# Replacements in a minibinder against a methyltransferase domain-containing protein

Target, a methyltransferase domain-containing protein: MASGTPERRQIRFDVLSQVGNMAGASVLDIGCGFGDFYQYLKDRDIRAKYTGYDINGDLIKICRNKFPEADFEVKDIQKDTIFEKFDFVFSSQTFNNKLQYDDNEKVIKDVLKKAYDICTDRGGVAVDMITSYVDFKEARLHYYKPEEIFSYCKTLTKRVVLRHDYPLFEFAVYMYKDFKGWGKNDTK

Starting binder: DDVLDTVRRYYPYYSEPELLLTDGDTDYYAFYYEDDNADPDSSLADSYLFVVVTNGKVTGIYIIR

A model of the two together, with the target as the first chain:
């Protein structure tokens, strides 16, 4: 293993972490892979209660061996019932592979909805994915239209940020729990 | 190993394998996207190739980002 984290991952995780202040907060990492986001949090001394989910049990085994101090669980975020709430819910580059038997657009929307539902009022959701605003596309990957993902997030909450301003071929969305009272007046 | 050399032929631009863990008769490897030959515009940049080998046979291959 080369020393240090690749610059691209650092940029990506810096953008994700700008969703909010994770100090003392509970954090869920959907599609945690090798635990790179957890390593990023450690390297930056961001003290959060981290939980990593991944559908691949072999990856979870690797994560548990590498980071015995953190919680990792085999989960299918779409199918499994999640009883816990988390202050911050993340997913980084997890849904870019073109699905053979499913619709990537439906899957990402289901995941965004689930992440929003299990997020607390204190925190927020940050999800990044590969952008359709590229010159060349690889056949095995699905490229997401940032404007369509943003539009979908707006169906869940008024509080949405789209980040497409950093030097990678991707984008991130942040979602925060909605606020009461600016639309229909069901108080007063 | 011959099985790992075969994997590298099908997945160009990844490094030599790193053994992450051995659990019984199963070995877990990571191959890293090669920095020296990286195409900065490739959608595979900063990815890993995760390979599971049981009793000398590949039982899983995944691209992780």
């Amino acid at each position: 293993m080369a020393s240090g984290t690749p610059e691209r991952r650092q940029i990506r995780f810096d953008v994700l972490s700008q969703v909010g202040n994770m100090a003392g907060a509970s954090v869920l990492d959907i599609g945690c892979g090798f635990g790179d986001f957890y390593q990023y949090l450690k390297d930056r001394d961001i003290r959060a209660k981290y939980t990593g989910y991944d559908i691949n049990g072999d990856l979870i085994k690797i994560c548990r061996n590498k980071f015995p101090e953190a919680d990792f669980e085999v989960k299918d975020i779409q199918k499994d019932t999640i009883f816990e709430k988390f202050d911050f819910v993340f997913s980084s580059q997890t849904f870019n592979n073109k699905l053979q038997y499913d619709d990537n657009e439906k899957v990402i929307k289901d995941v965004l909805k689930k992440a929003y539902d299990i997020c607390t009022d204190r925190g927020g959701v940050a999800v990044d994915m590969i952008t359709s605003y590229v010159d060349f596309k690889e056949a095995r990957l699905h490229y997401y239209k940032p404007e369509e993902i943003f539009s979908y997030c707006k169906t869940l909450t008024k509080r949405v940020v789209l980040r497409h301003d950093y030097p990678l071929f991707e984008f991130a969305v942040y979602m925060y729990k909605d606020f009461k009272g600016w639309g229909k007046n069901d108080t007063k | 190993d011959d099985v790992l050399d075969t994997v590298r032929r099908y997945y160009p631009y990844y490094s030599e394998p790193e053994l992450l863990l051995t659990d019984g008769d199963t070995d877990y490897y990571a191959f890293y996207y090669e920095d020296d030959n990286a195409d900065p515009d490739s959608s595979l940049a900063d990815s890993y190739l995760f390979v599971v080998v049981t009793n000398g046979k590949v039982t899983g291959i995944y691209i992780i980002r």

All structures here are computed, and the effects on binding are predictions that no experiment has tested.

## L21S/S47D

With L21S/S47D, predicted binding is far weaker than for the starting design, which remains the current lead. Binder L21, on strand 1, lies against target K61 and I62, while loop residue S47 only grazes target R9. Serine probably gives up useful hydrophobic contact, but the mutant cannot be placed reliably, and either replacement could be responsible.

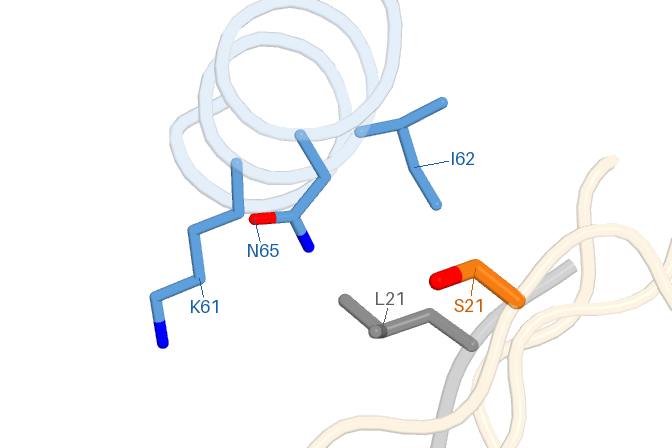
L21S beside target K61, I62 and N65, with the old side chain gray, the new one orange and target residues blue. The close-ups each come from a single predicted structure, whose polar contacts are dashed; only those that persist from model to model count as bonds in the text.

## S42N/S43A/Y48R/R65L

Predicted affinity increases with S42N/S43A/Y48R/R65L, making this mutant the current lead. On strand 3, R48 keeps tyrosine's contact with target F34 and turns a hydrogen bond to target D36 into a salt bridge, despite the nearby target R9. At the C terminus, L65 rests on target N96, giving up a hydrogen bond to target Q93 but removing a positive charge near target R12. In the binder loop, N42 gains target F136, while A43 loses serine's hydrogen bond to target Y143. Better charge matching plausibly helps, though no replacement is isolated.

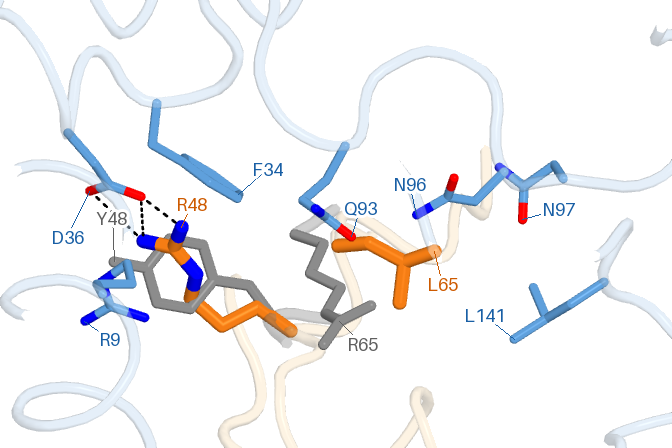
Y48R and R65L with target R9, F34, D36, Q93 and N96.

## L20E/L44E/Y62F/I63L

The L20E/L44E/Y62F/I63L mutant ranks far worse than the current lead and is dropped. Binder position 20 loses target F34, and position 44 loses target E138 and L141. Binder F62 only brushes target N56, and L63 lacks the backbone hydrogen bond to target N97. The glutamates are likely culprits, since one puts charge by a hydrophobic patch and the other by an acidic side chain.

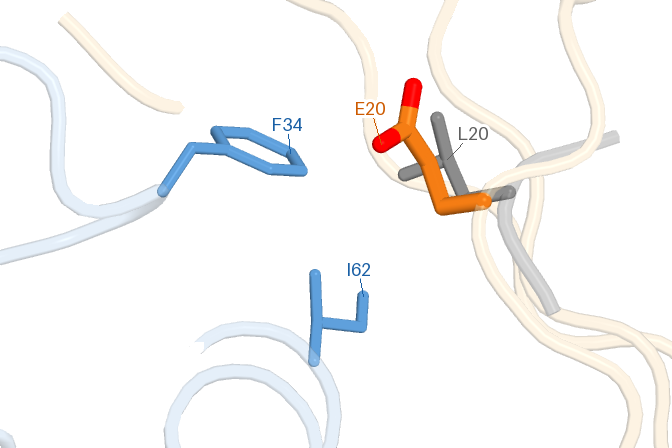
L20E beside target F34 and I62.

## L20I/Y62M

L20I/Y62M is predicted to impair binding and is not kept. Binder I20 touches target F34 and I62 as leucine does, whereas M62 retains little of tyrosine's contact with target N56. This points toward the missing ring, although isoleucine's different branching may also matter.

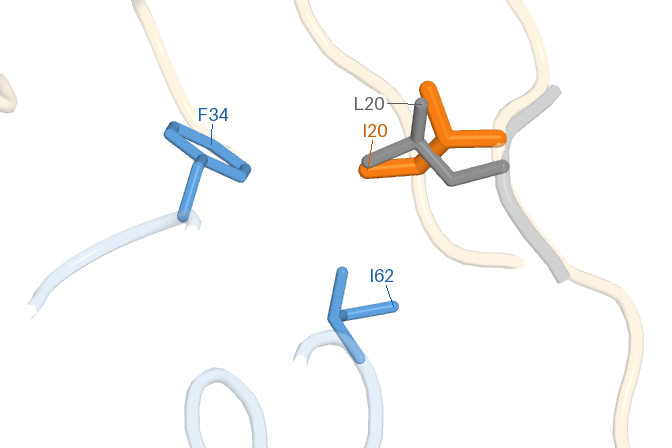
L20I with target F34 and I62.

## Y33D/L65G

The modelled interface deteriorates sharply with Y33D/L65G, so the current lead stands. Glycine removes the binder side chain resting on target N96, and neither residue at binder position 33 makes a persistent contact. Binder D41 also loses its hydrogen bonds to the backbone of target D135 and F136, suggesting that the disturbance spreads to its loop.

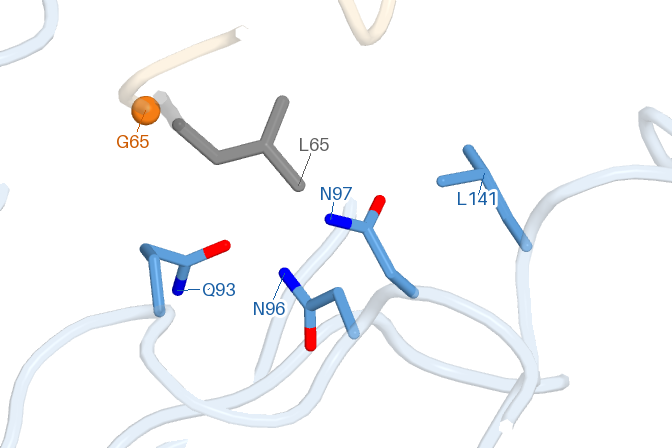
L65G among target Q93, N96, N97 and L141.

## L44I/R48M

Predicted affinity decreases greatly with L44I/R48M, and both are discarded. Binder M48 still meets target F34 but cannot form the salt bridge to target D36. Binder I44 only skims the surface where leucine sits against target E138 and L141, so shape may matter there as well as hydrophobicity.

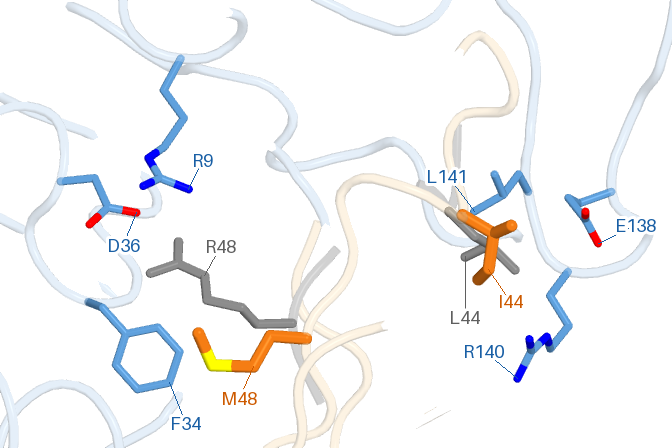
R48M and L44I with target R9, F34, D36, E138, R140 and L141.

## A43E/R48K

A43E/R48K gives weaker predicted binding, leaving the current lead unchanged. Binder K48 preserves arginine's contacts, including the salt bridge, and E43 makes fuller contact with target I130 than alanine does. Those contacts do not explain the decline. The cost may lie nearby, where binder D41 and N42 lose interactions with target V134 and F136.

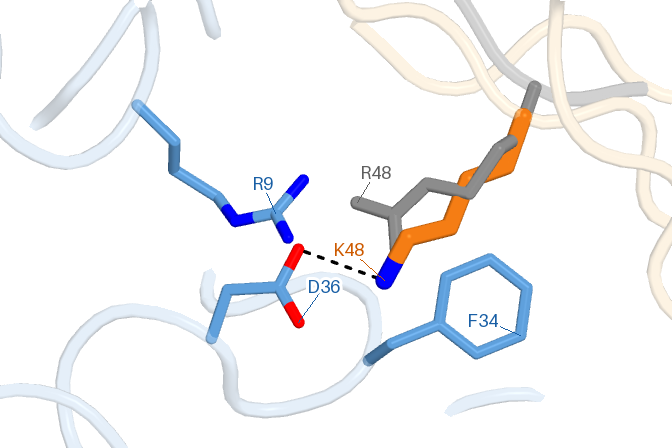
R48K beside target R9, F34 and D36.

## D39P/Y62W

The modelled interface improves with D39P/Y62W, and both replacements join the current lead. Binder P39 settles against target F136, which aspartate hardly reaches. Proline offers that ring a nonpolar surface and may stiffen the loop. On strand 4, W62 keeps the contact with target N56 using a broader ring. Either could supply the gain.

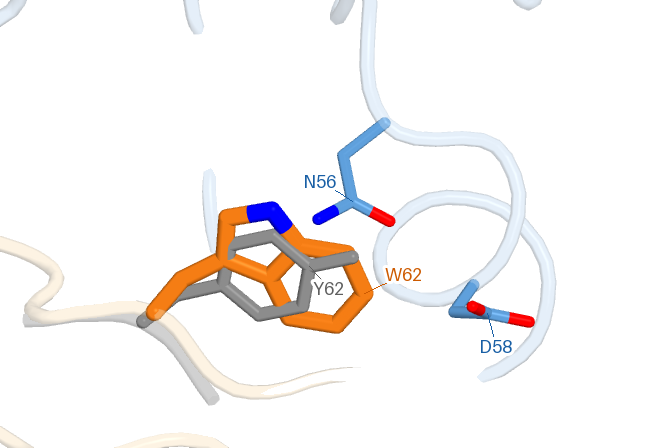
Y62W beside target N56 and D58.

## T22I/F50L

T22I/F50L ranks worse and is set aside. Binder position 22 has no lasting target contact before or after. Binder F50, on strand 3, spans target F34, D58, L59 and I62, whereas leucine reaches only F34 and L59. Binder W62 also loses target N56.

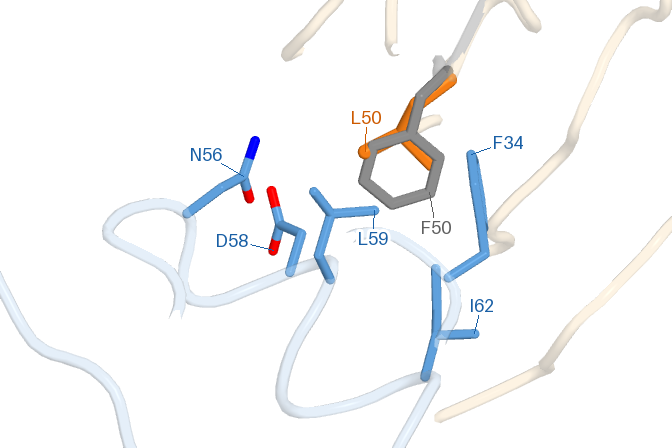
F50L among target F34, N56, D58, L59 and I62.

## D27K/F50L

Predicted binding is weaker with D27K/F50L, so the current lead holds. Binder position 27 stays off the interface, and the same contacts disappear at L50 and W62. Seeing this with two different companion replacements strongly suggests that the patch prefers phenylalanine's larger, flat side chain.

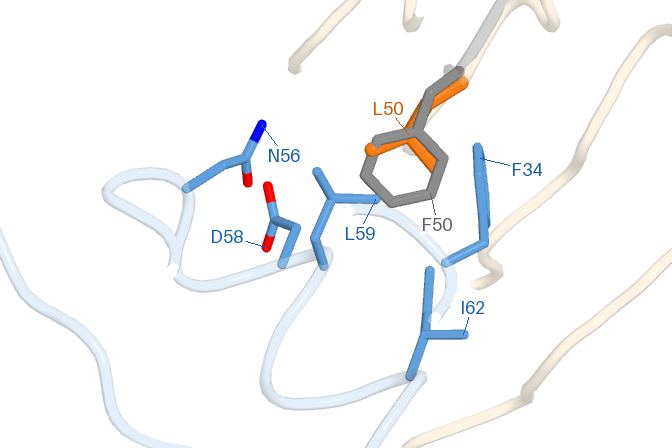
F50L with target F34, N56, D58, L59 and I62.

## N42Y/A45G/W62Y/L65F

With N42Y/A45G/W62Y/L65F, predicted affinity decreases, and nothing carries forward. Binder F65 adds contact with target Q93, Y42 trades target F136 for a hydrogen bond to target E138, and G45 shifts a backbone hydrogen bond from target T5 to R8. Meanwhile, binder Y62 scarcely reaches target N56, and binder D41 loses target F136. The losses apparently outweigh the additions.

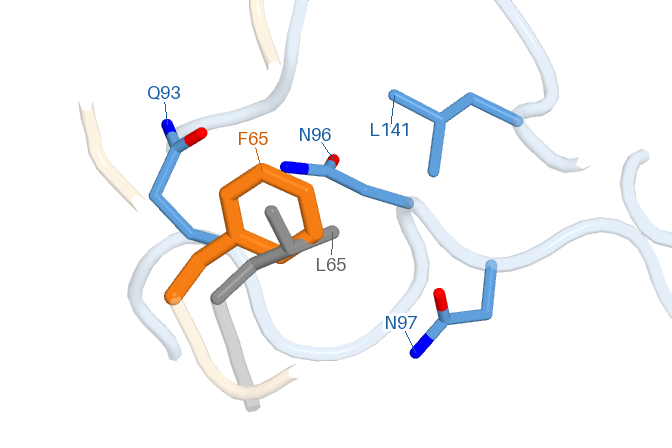
L65F among target Q93, N96, N97 and L141.

## A30V/A45R

A30V/A45R is predicted to improve binding and becomes the current lead. Binder V30, on strand 2, just reaches target F34. Binder R45 lies against target R8, replacing alanine's backbone hydrogen bond to target T5. Arginines can stack despite their like charges, which may apply here. Binder Y32 and Y33 also engage target M1 and A2, respectively, so the benefit could be partly indirect.

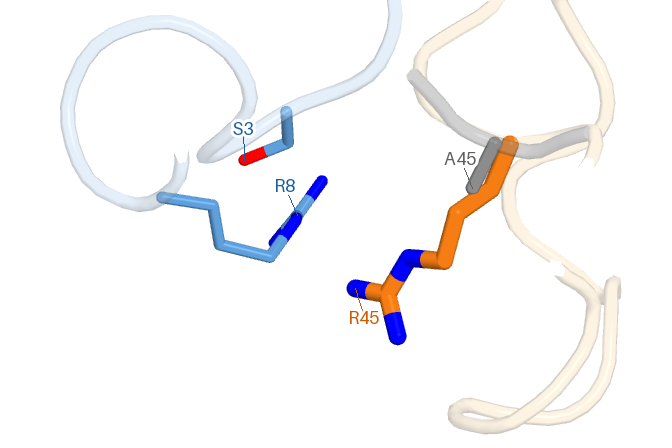
A45R beside target S3 and R8.

## L44S/R48Y/W62Y/L65R

For L44S/R48Y/W62Y/L65R, predicted binding is much weaker, and the current lead stays. Binder S44 hydrogen-bonds to target E138 but gives up leucine's packing against target R140 and L141. Binder Y48 exchanges the salt bridge for hydrogen bonds to target R9 and D36, R65 returns positive charge near target R12, and Y62 still meets target N56. The new hydrogen bonds seem poor compensation for lost packing and charge matching.

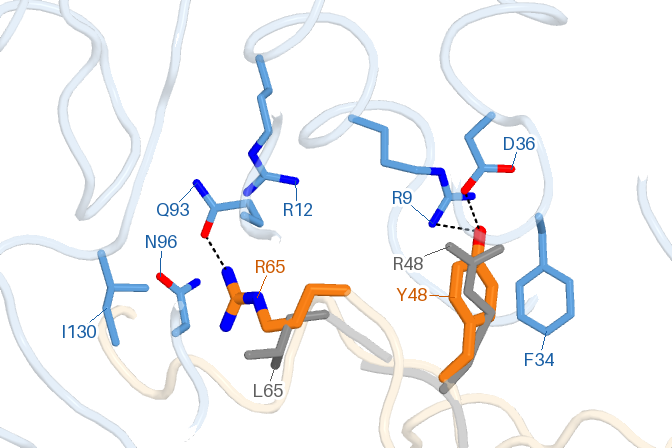
L65R and R48Y with target R9, R12, F34, D36, Q93 and N96.

## D23N/P39V/D46Y/I63V

The modelled interface deteriorates with D23N/P39V/D46Y/I63V, which is not retained. Two salt bridges vanish, from binder D23 to target K61 and from binder D46 to target R8, although Y46 still hydrogen-bonds to that arginine. Binder V39 keeps target F136, while the shorter V63 only grazes target N97 and R140. Losing the charge pairs is a plausible cause.

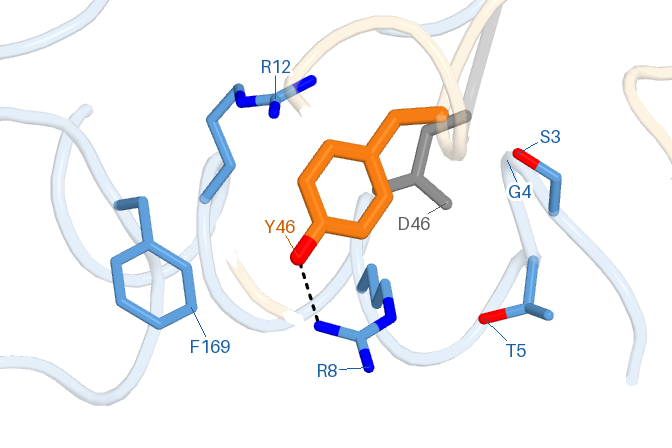
D46Y near target T5, R8, R12 and F169.

## Y33E/V52A/W62Y/I64V

Y33E/V52A/W62Y/I64V ranks worse and is dropped. Binder E33 loses the backbone hydrogen bond to target A2, and the smaller A52 and Y62 make little contact with target D58 and N56, respectively. Binder V64 keeps target F34 and adds target L59, apparently too little to offset the thinner contact elsewhere.

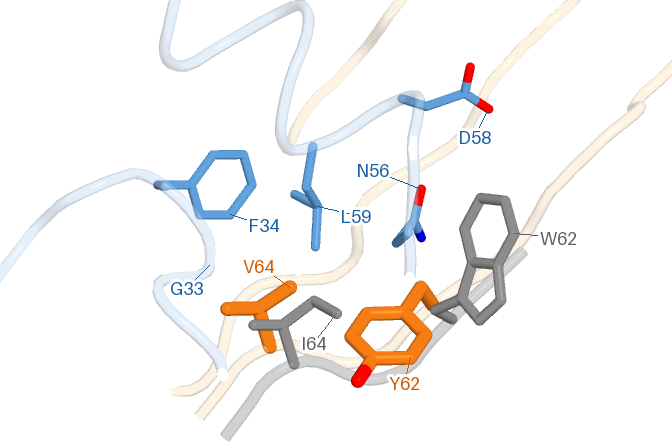
I64V and W62Y with target F34, N56, D58 and L59.

## Y28F/R45E

Predicted affinity decreases steeply with Y28F/R45E, and neither is kept. The local contacts do not explain this: binder F28 retains target D58, K61 and I62, and E45 even gains a salt bridge to target R8. Elsewhere, binder Y33, P40 and D41 lose interactions with target A2, F169 and D135, respectively, so the loop may sit differently.

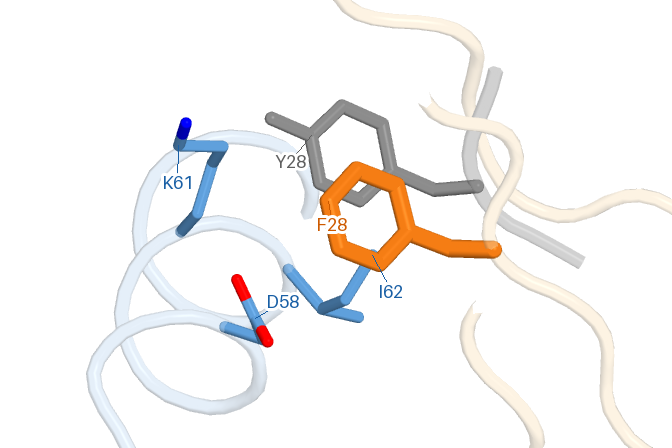
Y28F beside target D58, K61 and I62.

## A30V/D39P/S42N/S43A/A45R/Y48R/Y62W/R65L

The best design carries these eight replacements. Its interface is modelled with confidence, and its predicted binding is far stronger than the starting design's.

Final binder: DDVLDTVRRYYPYYSEPELLLTDGDTDYYVFYYEDDNAPPDNALRDSRLFVVVTNGKVTGIWIIL

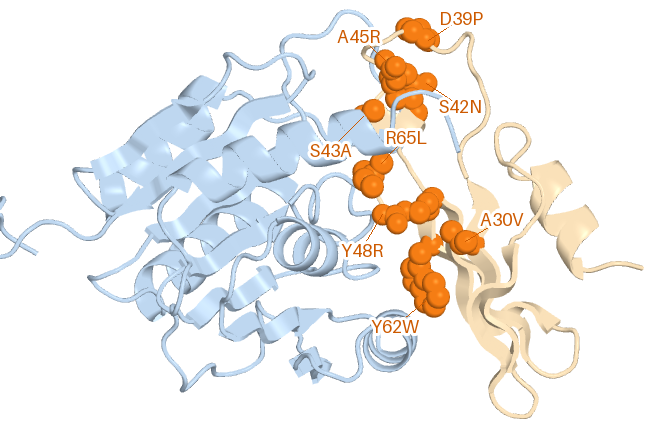
The whole final complex, with the target pale blue, the binder pale orange and side chains that differ from the start as orange spheres.

The predictions favor a hydrophobic sheet face over target F34, L59 and I62, built from binder L20, L21, Y28 and especially the aromatic F50. Around it, they favor complementary charges: binder R48 against target D36, D23 against target K61, and D46 against target R8.

In the binder loop, the preferred arrangement puts P39 and N42 on target F136, D41 against the backbone of target D135 and F136, leucine at 44 on target L141, and arginine at 45 along target R8. Toward the C terminus, it has tryptophan at 62 on target N56, isoleucine at 63 on target R140, and leucine at 65 on target N96 and L141.

Most of these preferences are inferred from combined replacements. With that caution, the predictions favor designs that avoid shrinking binder F50, making the leucines at 20, 21 or 44 polar, removing the salt bridges, or loosening the loop from target F136.